# Mutating a minibinder against a DUF2171 domain-containing protein

The target was a DUF2171 domain-containing protein from a Deltaproteobacteria bacterium.

Target sequence: MDNQDRPAPPAASAPADQFYRGRIVRLSSGRQSGVVQSYSTGREIPFAFAHVVVLGDKRRFDDLHIATEVAYDVSWTSSGLRISVMKILN

Starting binder: MLSVRLEKVPSERPYRYRFEVRDERGRLLAFGNIILVRDGDEPLAIFELEFERRGRRLEVIIRMPLNPKKPPLSEEEAIREVRRLAEELLR

Structure prediction before any mutation:
């Protein structure tokens, strides 16, 4: 049949680097905080940089600018949904 | 002894667990998330714990590097680590 068989999702045997994607739409240098807008849903998700685990080569708040693309994951906390993990892509 | 209930969150995203930590009377003392990710070639477990101390809500975020030659953190290992962290933080 087709050569385009749907690949199986990765087995639970290994961590996967499968993040959501979005861009920075707001930043506050004084509070070192901001908001990411999801590419897939348009949802705006806040972060406080001190509470984000940053991965990759660029890891400083000063590496973020409006429109910077990020890979990210989120957590539901007592204060609501927030960015928990971020990788600065550009 | 603190009891830990761990729930795996099904996801195409980084593997994640949600957990609750309770005392022997069933009172919720802490809760949070474990997120399994890679930083380059290095696998990491990220523990996010929320708890109350002296009337204040606090949060601790801990990075735990994992051995890339071993299976990912098992549920039993995750429960053990959460219990250890909670015991230290709630002392």
């Amino acid at each position: 049949m087709d050569n385009q068989d749907r690949p199986a999702p990765p087995a639970a045997s290994a961590p996967a680097d499968q993040f959501y994607r979005g861009r920075i739409v707001r930043l506050s240098s004084g509070r070192q905080s901001g908001v990411v807008q999801s590419y897939s849903t348009g949802r705006e998700i806040p972060f406080a940089f001190a509470h984000v685990v940053v991965l990759g080569d660029k890891r400083r708040f000063d590496d973020l600018h409006i429109a910077t693309e990020v890979a990210y994951d989120v957590s539901w906390t007592s204060s609501g949904l927030r960015i928990s993990v971020m990788k600065i892509l550009n | 002894m603190l009891s830990v209930r761990l729930e795996k969150v099904p996801s195409e995203r980084p593997y994640r667990y949600r957990f609750e930590v309770r005392d022997e009377r069933g009172r919720l003392l802490a809760f949070g998330n474990i997120i399994l990710v890679r930083d380059g070639d290095e696998p990491l477990a990220i523990f996010e714990l929320e708890f109350e101390r002296r009337g204040r809500r606090l949060e601790v975020i801990i990075r735990m590097p994992l051995n890339p030659k071993k299976p990912p953190l098992s549920e039993e290992e995750a429960i053990r680590e959460v219990r250890r962290l909670a015991e230290e933080l709630l002392r």

All structures and binding outcomes here were predicted computationally, and none was measured.

## Round 1: R13K/R18F

The model suggested that R13K/R18F lowered affinity relative to the starting binder. Both arginines had only grazed the target. In a shifted pose, Lys13 formed a salt bridge with target Asp73 and Phe18 met target Pro7. These added contacts did not explain the decline.

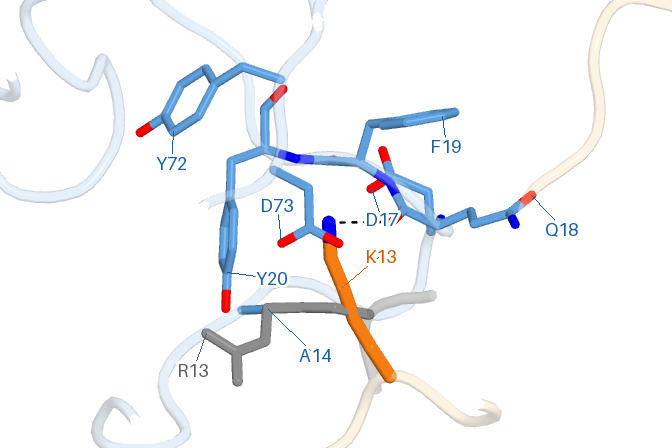
R13K near target Phe19 and Asp73, with the old binder laid onto the new pose (old side chain gray, new orange, target blue). Throughout, dashed lines are the polar contacts of just the one model drawn; the text follows the consensus of the predictions, so the two can differ.

## Round 2: R13L/P14W/E50R

Engineered into the incumbent, still the starting binder, R13L/P14W/E50R greatly loosened predicted binding. No reliable pose emerged. Pro14 had rested on target Phe19 and Glu50 had hydrogen-bonded to target Ser78, so added bulk or reversed charge may have disrupted either site.

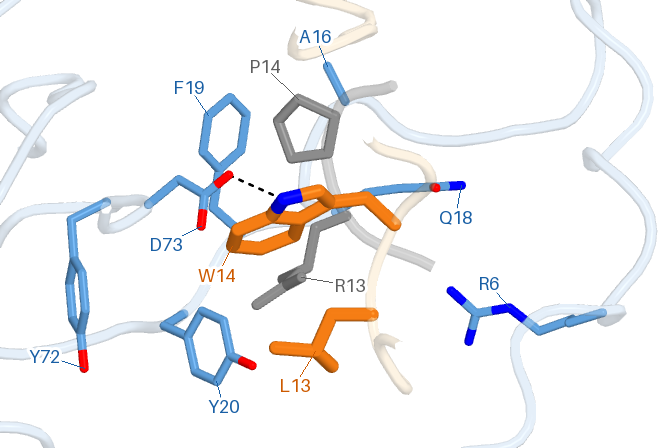
R13L/P14W near target Gln18, Phe19 and Asp73.

## Round 3: R57Q/R63H

The complex bearing R57Q/R63H was likely far looser than the incumbent's. Gln57 barely reached target Ser78, where Arg57 had packed, while His63 kept Arg63's contact with target Val53. So small a contact change left the large drop unexplained.

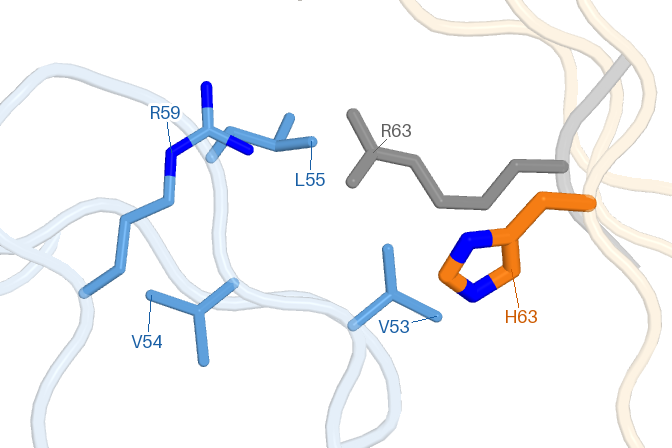
R63H near target Val53 and Arg59.

## Round 4: E59F/I61V

The model suggested that E59F/I61V raised affinity, and both mutations were kept. The pose shifted, and position 59 traded a salt bridge with target Arg82 for packing on target His51 and Thr77. Val61 stayed against that histidine. An aromatic ring may have suited this patch better than a charge, though neither mutation was tested alone.

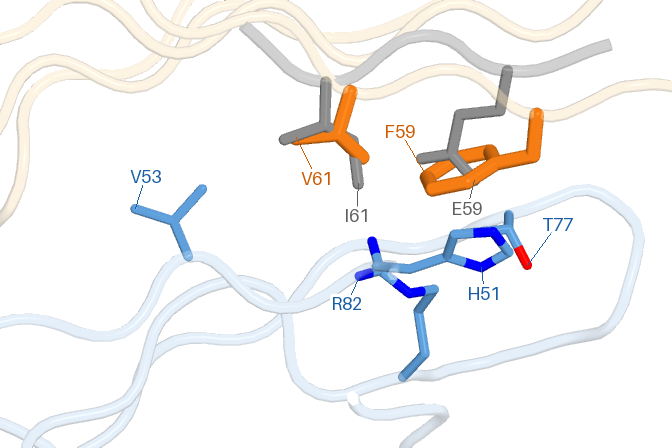
E59F/I61V near target His51, Thr77 and Arg82.

## Round 5: D39E/L44F/E50I

In the new incumbent, D39E/L44F/E50I sharply weakened predicted binding, leaving no trustworthy pose. Asp39 had bonded to the target's Gly56 backbone and Arg59, a geometry that longer glutamate might not match. The bulkier Phe44 and the loss of Glu50's hydrogen-bonding group were also suspects.

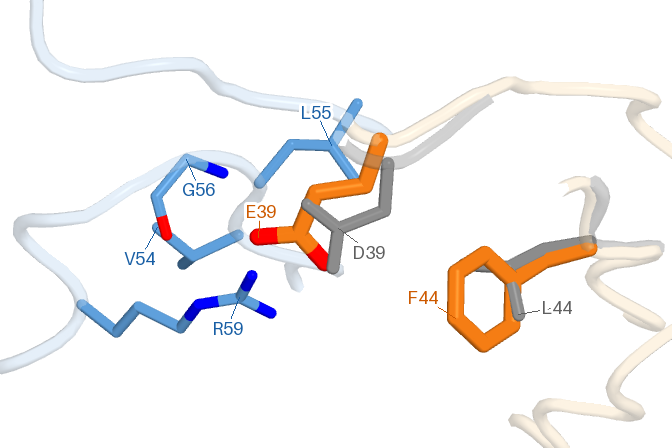
D39E/L44F near target Leu55, Gly56 and Arg59, laid onto the earlier pose.

## Round 6: R13Y/L44M/I46N

With R13Y/L44M/I46N, the complex was likely much looser, and the binder could not be placed confidently. In the incumbent, Arg13 had hydrogen-bonded to the target's Ala12 backbone and Ile46 had packed on target Val53. Polar asparagine was plausibly a poor partner for that valine.

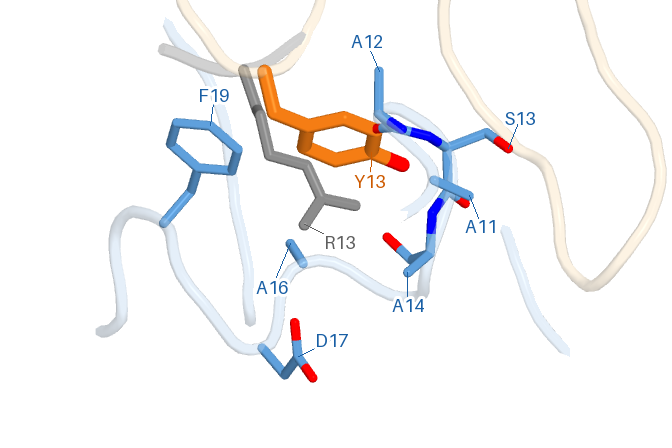
R13Y near target Ala12 and Phe19, laid onto the earlier pose.

## Round 7: D39L/I46V

The model put affinity far lower with D39L/I46V. Val46 still met target Val53. Leu39 packed on target Phe19, Leu55 and Lys87 but lost Asp39's hydrogen bond and salt bridge, and binder Arg63 now lay near the like-charged target Arg59. Packing apparently could not replace the acid.

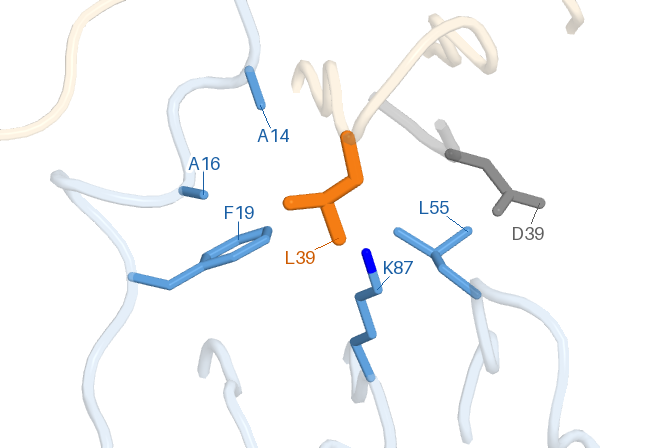
D39L near target Phe19, Leu55 and Lys87, with the old binder laid onto the new pose.

## Round 8: E12R/E50A

Introducing E12R/E50A loosened predicted binding. The pose moved, and Arg12 only brushed target Ala16 and Asp17, where Glu12 had made no steady contact. Ala50 lost Glu50's packing on target Thr77 and hydrogen bonds to target Ser78, probably the costlier change.

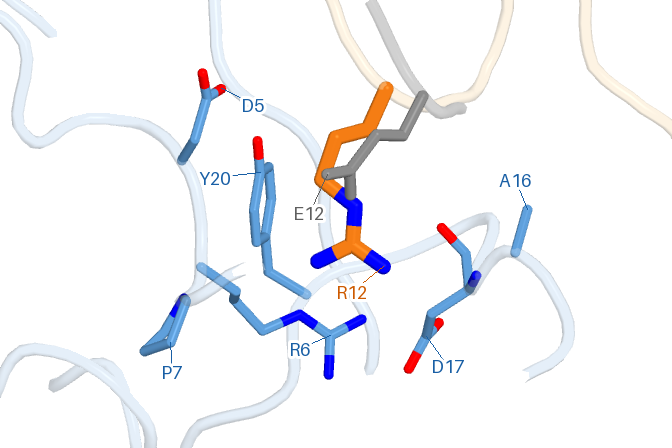
E12R near target Ala16 and Asp17, with the old binder laid onto the new pose.

## Round 9: E50L/F59L

The E50L/F59L complex was likely looser than the incumbent's. Leu50 still packed on target Thr77 but could not hydrogen-bond through its side chain. Leu59 met target Arg82 instead of His51 and Thr77. Either loss could have mattered.

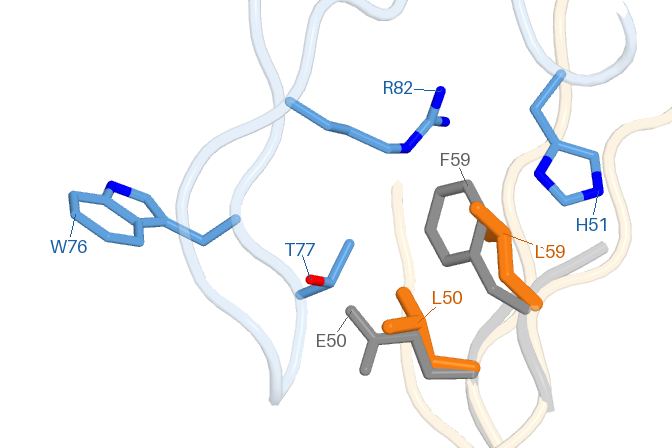
E50L/F59L near target His51, Thr77 and Arg82, with the old binder laid onto the new pose.

## Round 10: R38M/P72V

The model suggested that R38M/P72V raised affinity, and this design became the incumbent. Arg38 had only skimmed the target, whereas Met38 packed on target Ala14 and hydrogen-bonded through its backbone to target Asp17. An uncharged side chain may have fitted this alanine-rich loop better. Neither proline nor valine at 72 made steady contact, but an indirect effect remained possible.

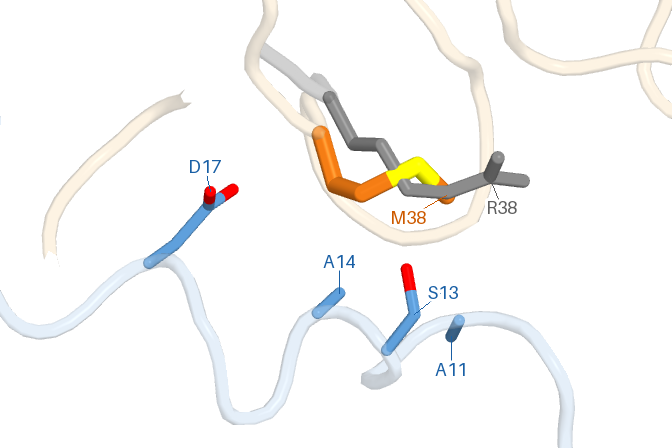
R38M near target Ala14 and Asp17.

## Round 11: R13F/N33D/E50I

Built into the incumbent, R13F/N33D/E50I greatly weakened predicted binding. With no dependable pose, the new contacts were unknown. Arg13 had packed on target Gln18, Asn33 had been marginal, and isoleucine again removed the carboxylate that bonded to target Ser78.

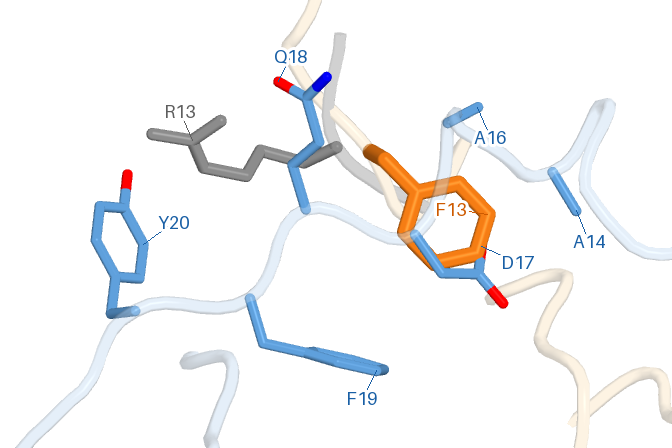
R13F near target Gln18 and Phe19, laid onto the earlier pose.

## Round 12: V37A/E50R

The complex carrying V37A/E50R was likely far looser. Position 37 moved from target Leu55 to Phe19, and Arg50 lay on target Thr77 without Glu50's bonds to Ser78. In the shifted pose, binder Val61 also left target His51, suggesting that the disturbance had spread.

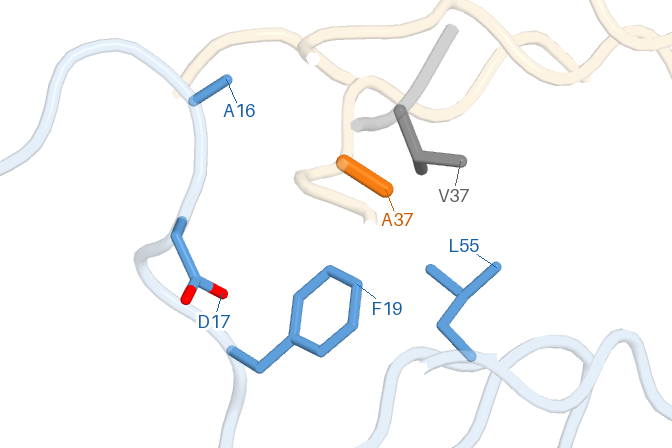
V37A near target Phe19 and Leu55.

## Round 13: L44I/V61W

Modelled affinity fell steeply with L44I/V61W. Position 44 remained peripheral. Trp61 reached target Val53 as well as His51, but the pose shifted and binder Phe59 lost target Thr77. The large ring may have displaced its neighbours.

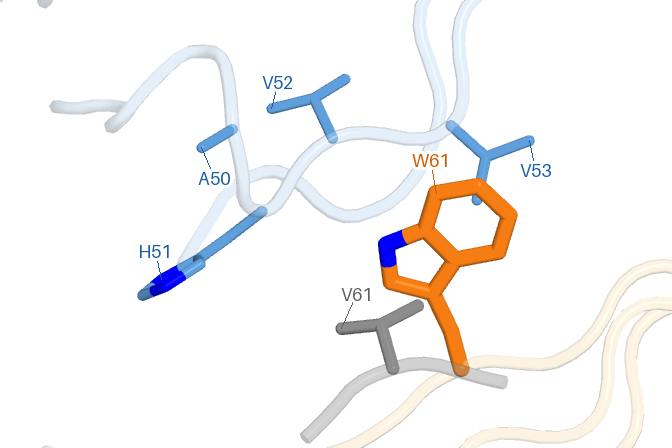
V61W near target His51 and Val53.

## Round 14: R13I/R16H/V61T

Adding R13I/R16H/V61T greatly loosened predicted binding. In an altered pose, Ile13 gained packing on target Phe19, but Thr61 barely met target His51. His16 hydrogen-bonded to target Asp73, losing Arg16's salt bridge there and its bonds to target Val74 and Ser75. Histidine probably lacked the necessary reach and charge.

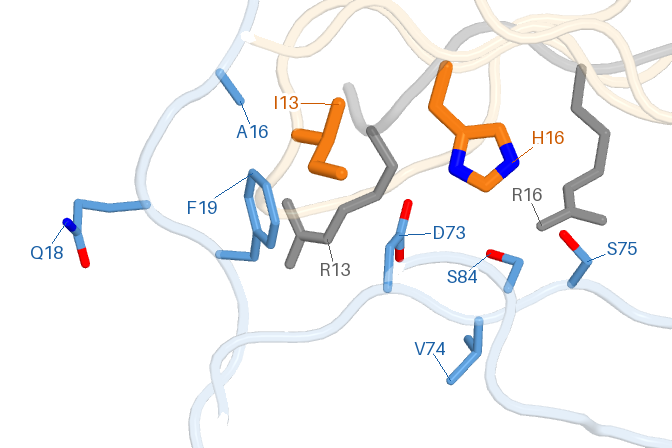
R13I/R16H near target Phe19, Asp73 and Val74.

## Round 15: K8P/P14N/Y15P

The complex bearing K8P/P14N/Y15P was likely tighter, and all three mutations were carried forward. Asn14 kept Pro14's packing on target Phe19 and added hydrogen bonds to the target's Asp73 and Gln18 backbone, which proline could not donate. Binder Pro15 met target Ala16, where tyrosine had made no steady contact, while position 8 stayed off the interface. The loop probably fitted better, although credit could not be divided.

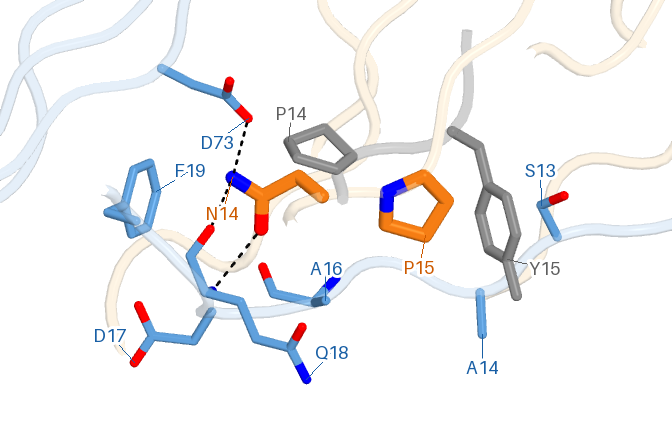
P14N/Y15P near target Ala16, Gln18, Phe19 and Asp73.

## Round 16: R16Y/I35F/E48A

The model suggested that R16Y/I35F/E48A left affinity far below the incumbent's. Phe35 gained packing on target Asp73, Val74 and Val85. However, Tyr16 lost the salt bridge to Asp73, and Ala48 lost the hydrogen bond to target Ser75. Again, packing seemed a poor substitute for polar pairing.

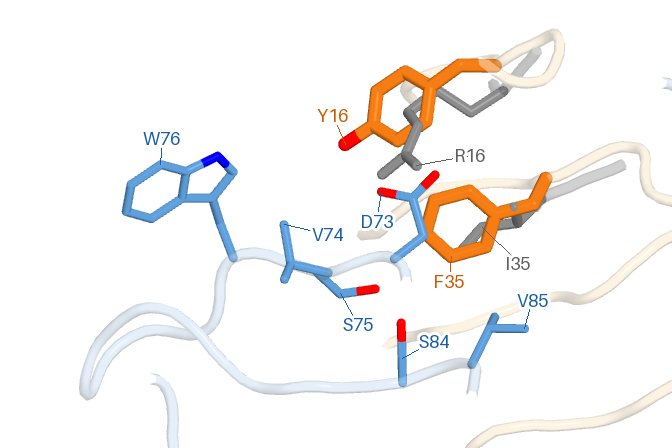
R16Y/I35F near target Asp73, Val74 and Val85.

## Round 17: I35N/L36Q

Placed in the incumbent, I35N/L36Q sharply loosened predicted binding. Position 35 made only glancing contacts before and after. Gln36 lost Leu36's packing on target Ser13 and Pro15 and its backbone bond with target Ala16, while binder Asn14 left target Phe19. The leucine may have helped hold the target's loop in place.

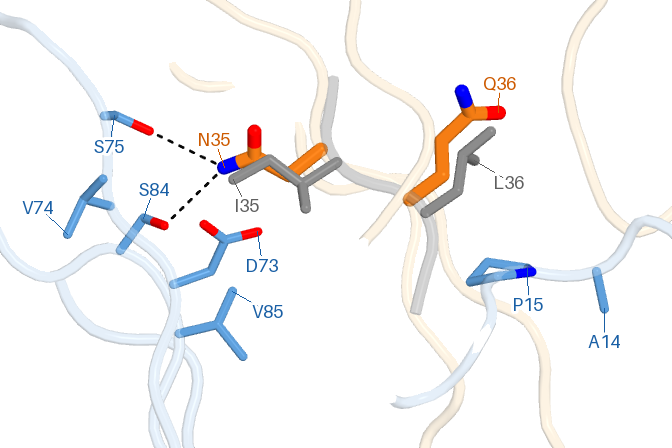
I35N/L36Q near target Pro15, Ser75 and Ser84.

## Round 18: D39M/L44N/E48R

The D39M/L44N/E48R complex was likely much looser. Met39 kept Asp39's packing on target Leu55 but neither polar bond, Arg48 lost Glu48's hydrogen bond to target Ser75, and Asn44 remained marginal. Removing both acids probably contributed.

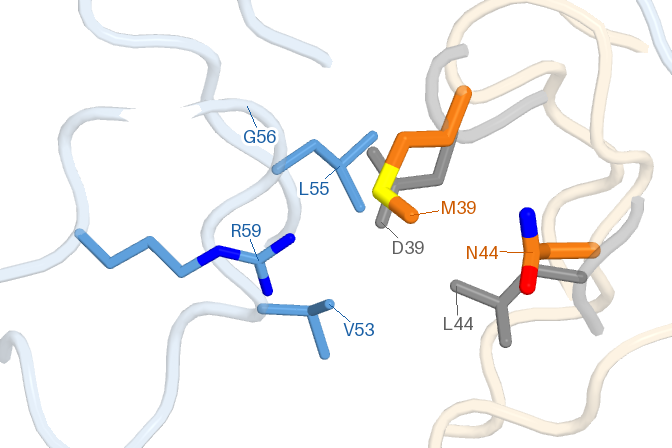
D39M/L44N near target Leu55, Gly56 and Arg59.

## The final design

The round 15 design, carrying K8P/P14N/Y15P/R38M/E59F/I61V/P72V, was the best overall. It was predicted to bind far better than the starting binder, with a confidently modelled interface.

Final sequence: MLSVRLEPVPSERNPRYRFEVRDERGRLLAFGNIILVMDGDEPLAIFELEFERRGRRLFVVIRMPLNPKKPVLSEEEAIREVRRLAEELLR

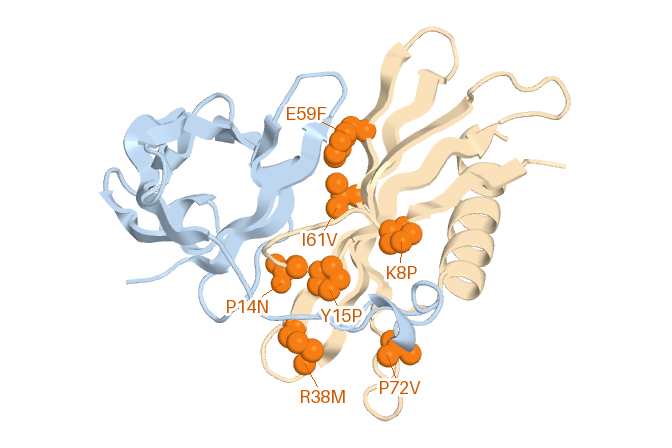
The final complex, with the target pale blue, the binder pale orange and the mutated side chains as orange spheres.

## What the target wants

The predictions favored a set of polar anchors on the binder's strands: Arg16 against target Asp73, Asp39 against target Gly56 and Arg59, Glu48 against target Ser75, and Glu50 against target Ser78. Every variant replacing one fared worse, though each carried other mutations too.

Between them, the predictions favored moderately sized nonpolar residues: Val37 on target Phe19 and Leu55, Ile46 on target Val53 and Val85, and Val61 on target His51, beside an aromatic Phe59. The target's loop from Ala11 to Phe19 was met by packing from binder Arg13, Pro15, Leu36, Met38 and Val72, and by hydrogen bonds from Asn14 and the binder's backbone.

The modelled results argued against trading anchors for hydrophobic contact, placing tryptophan at 14 or 61, or putting polar residues at 36, 46 or 61. Extra contacts at a mutated position often came with losses elsewhere and weaker predicted binding.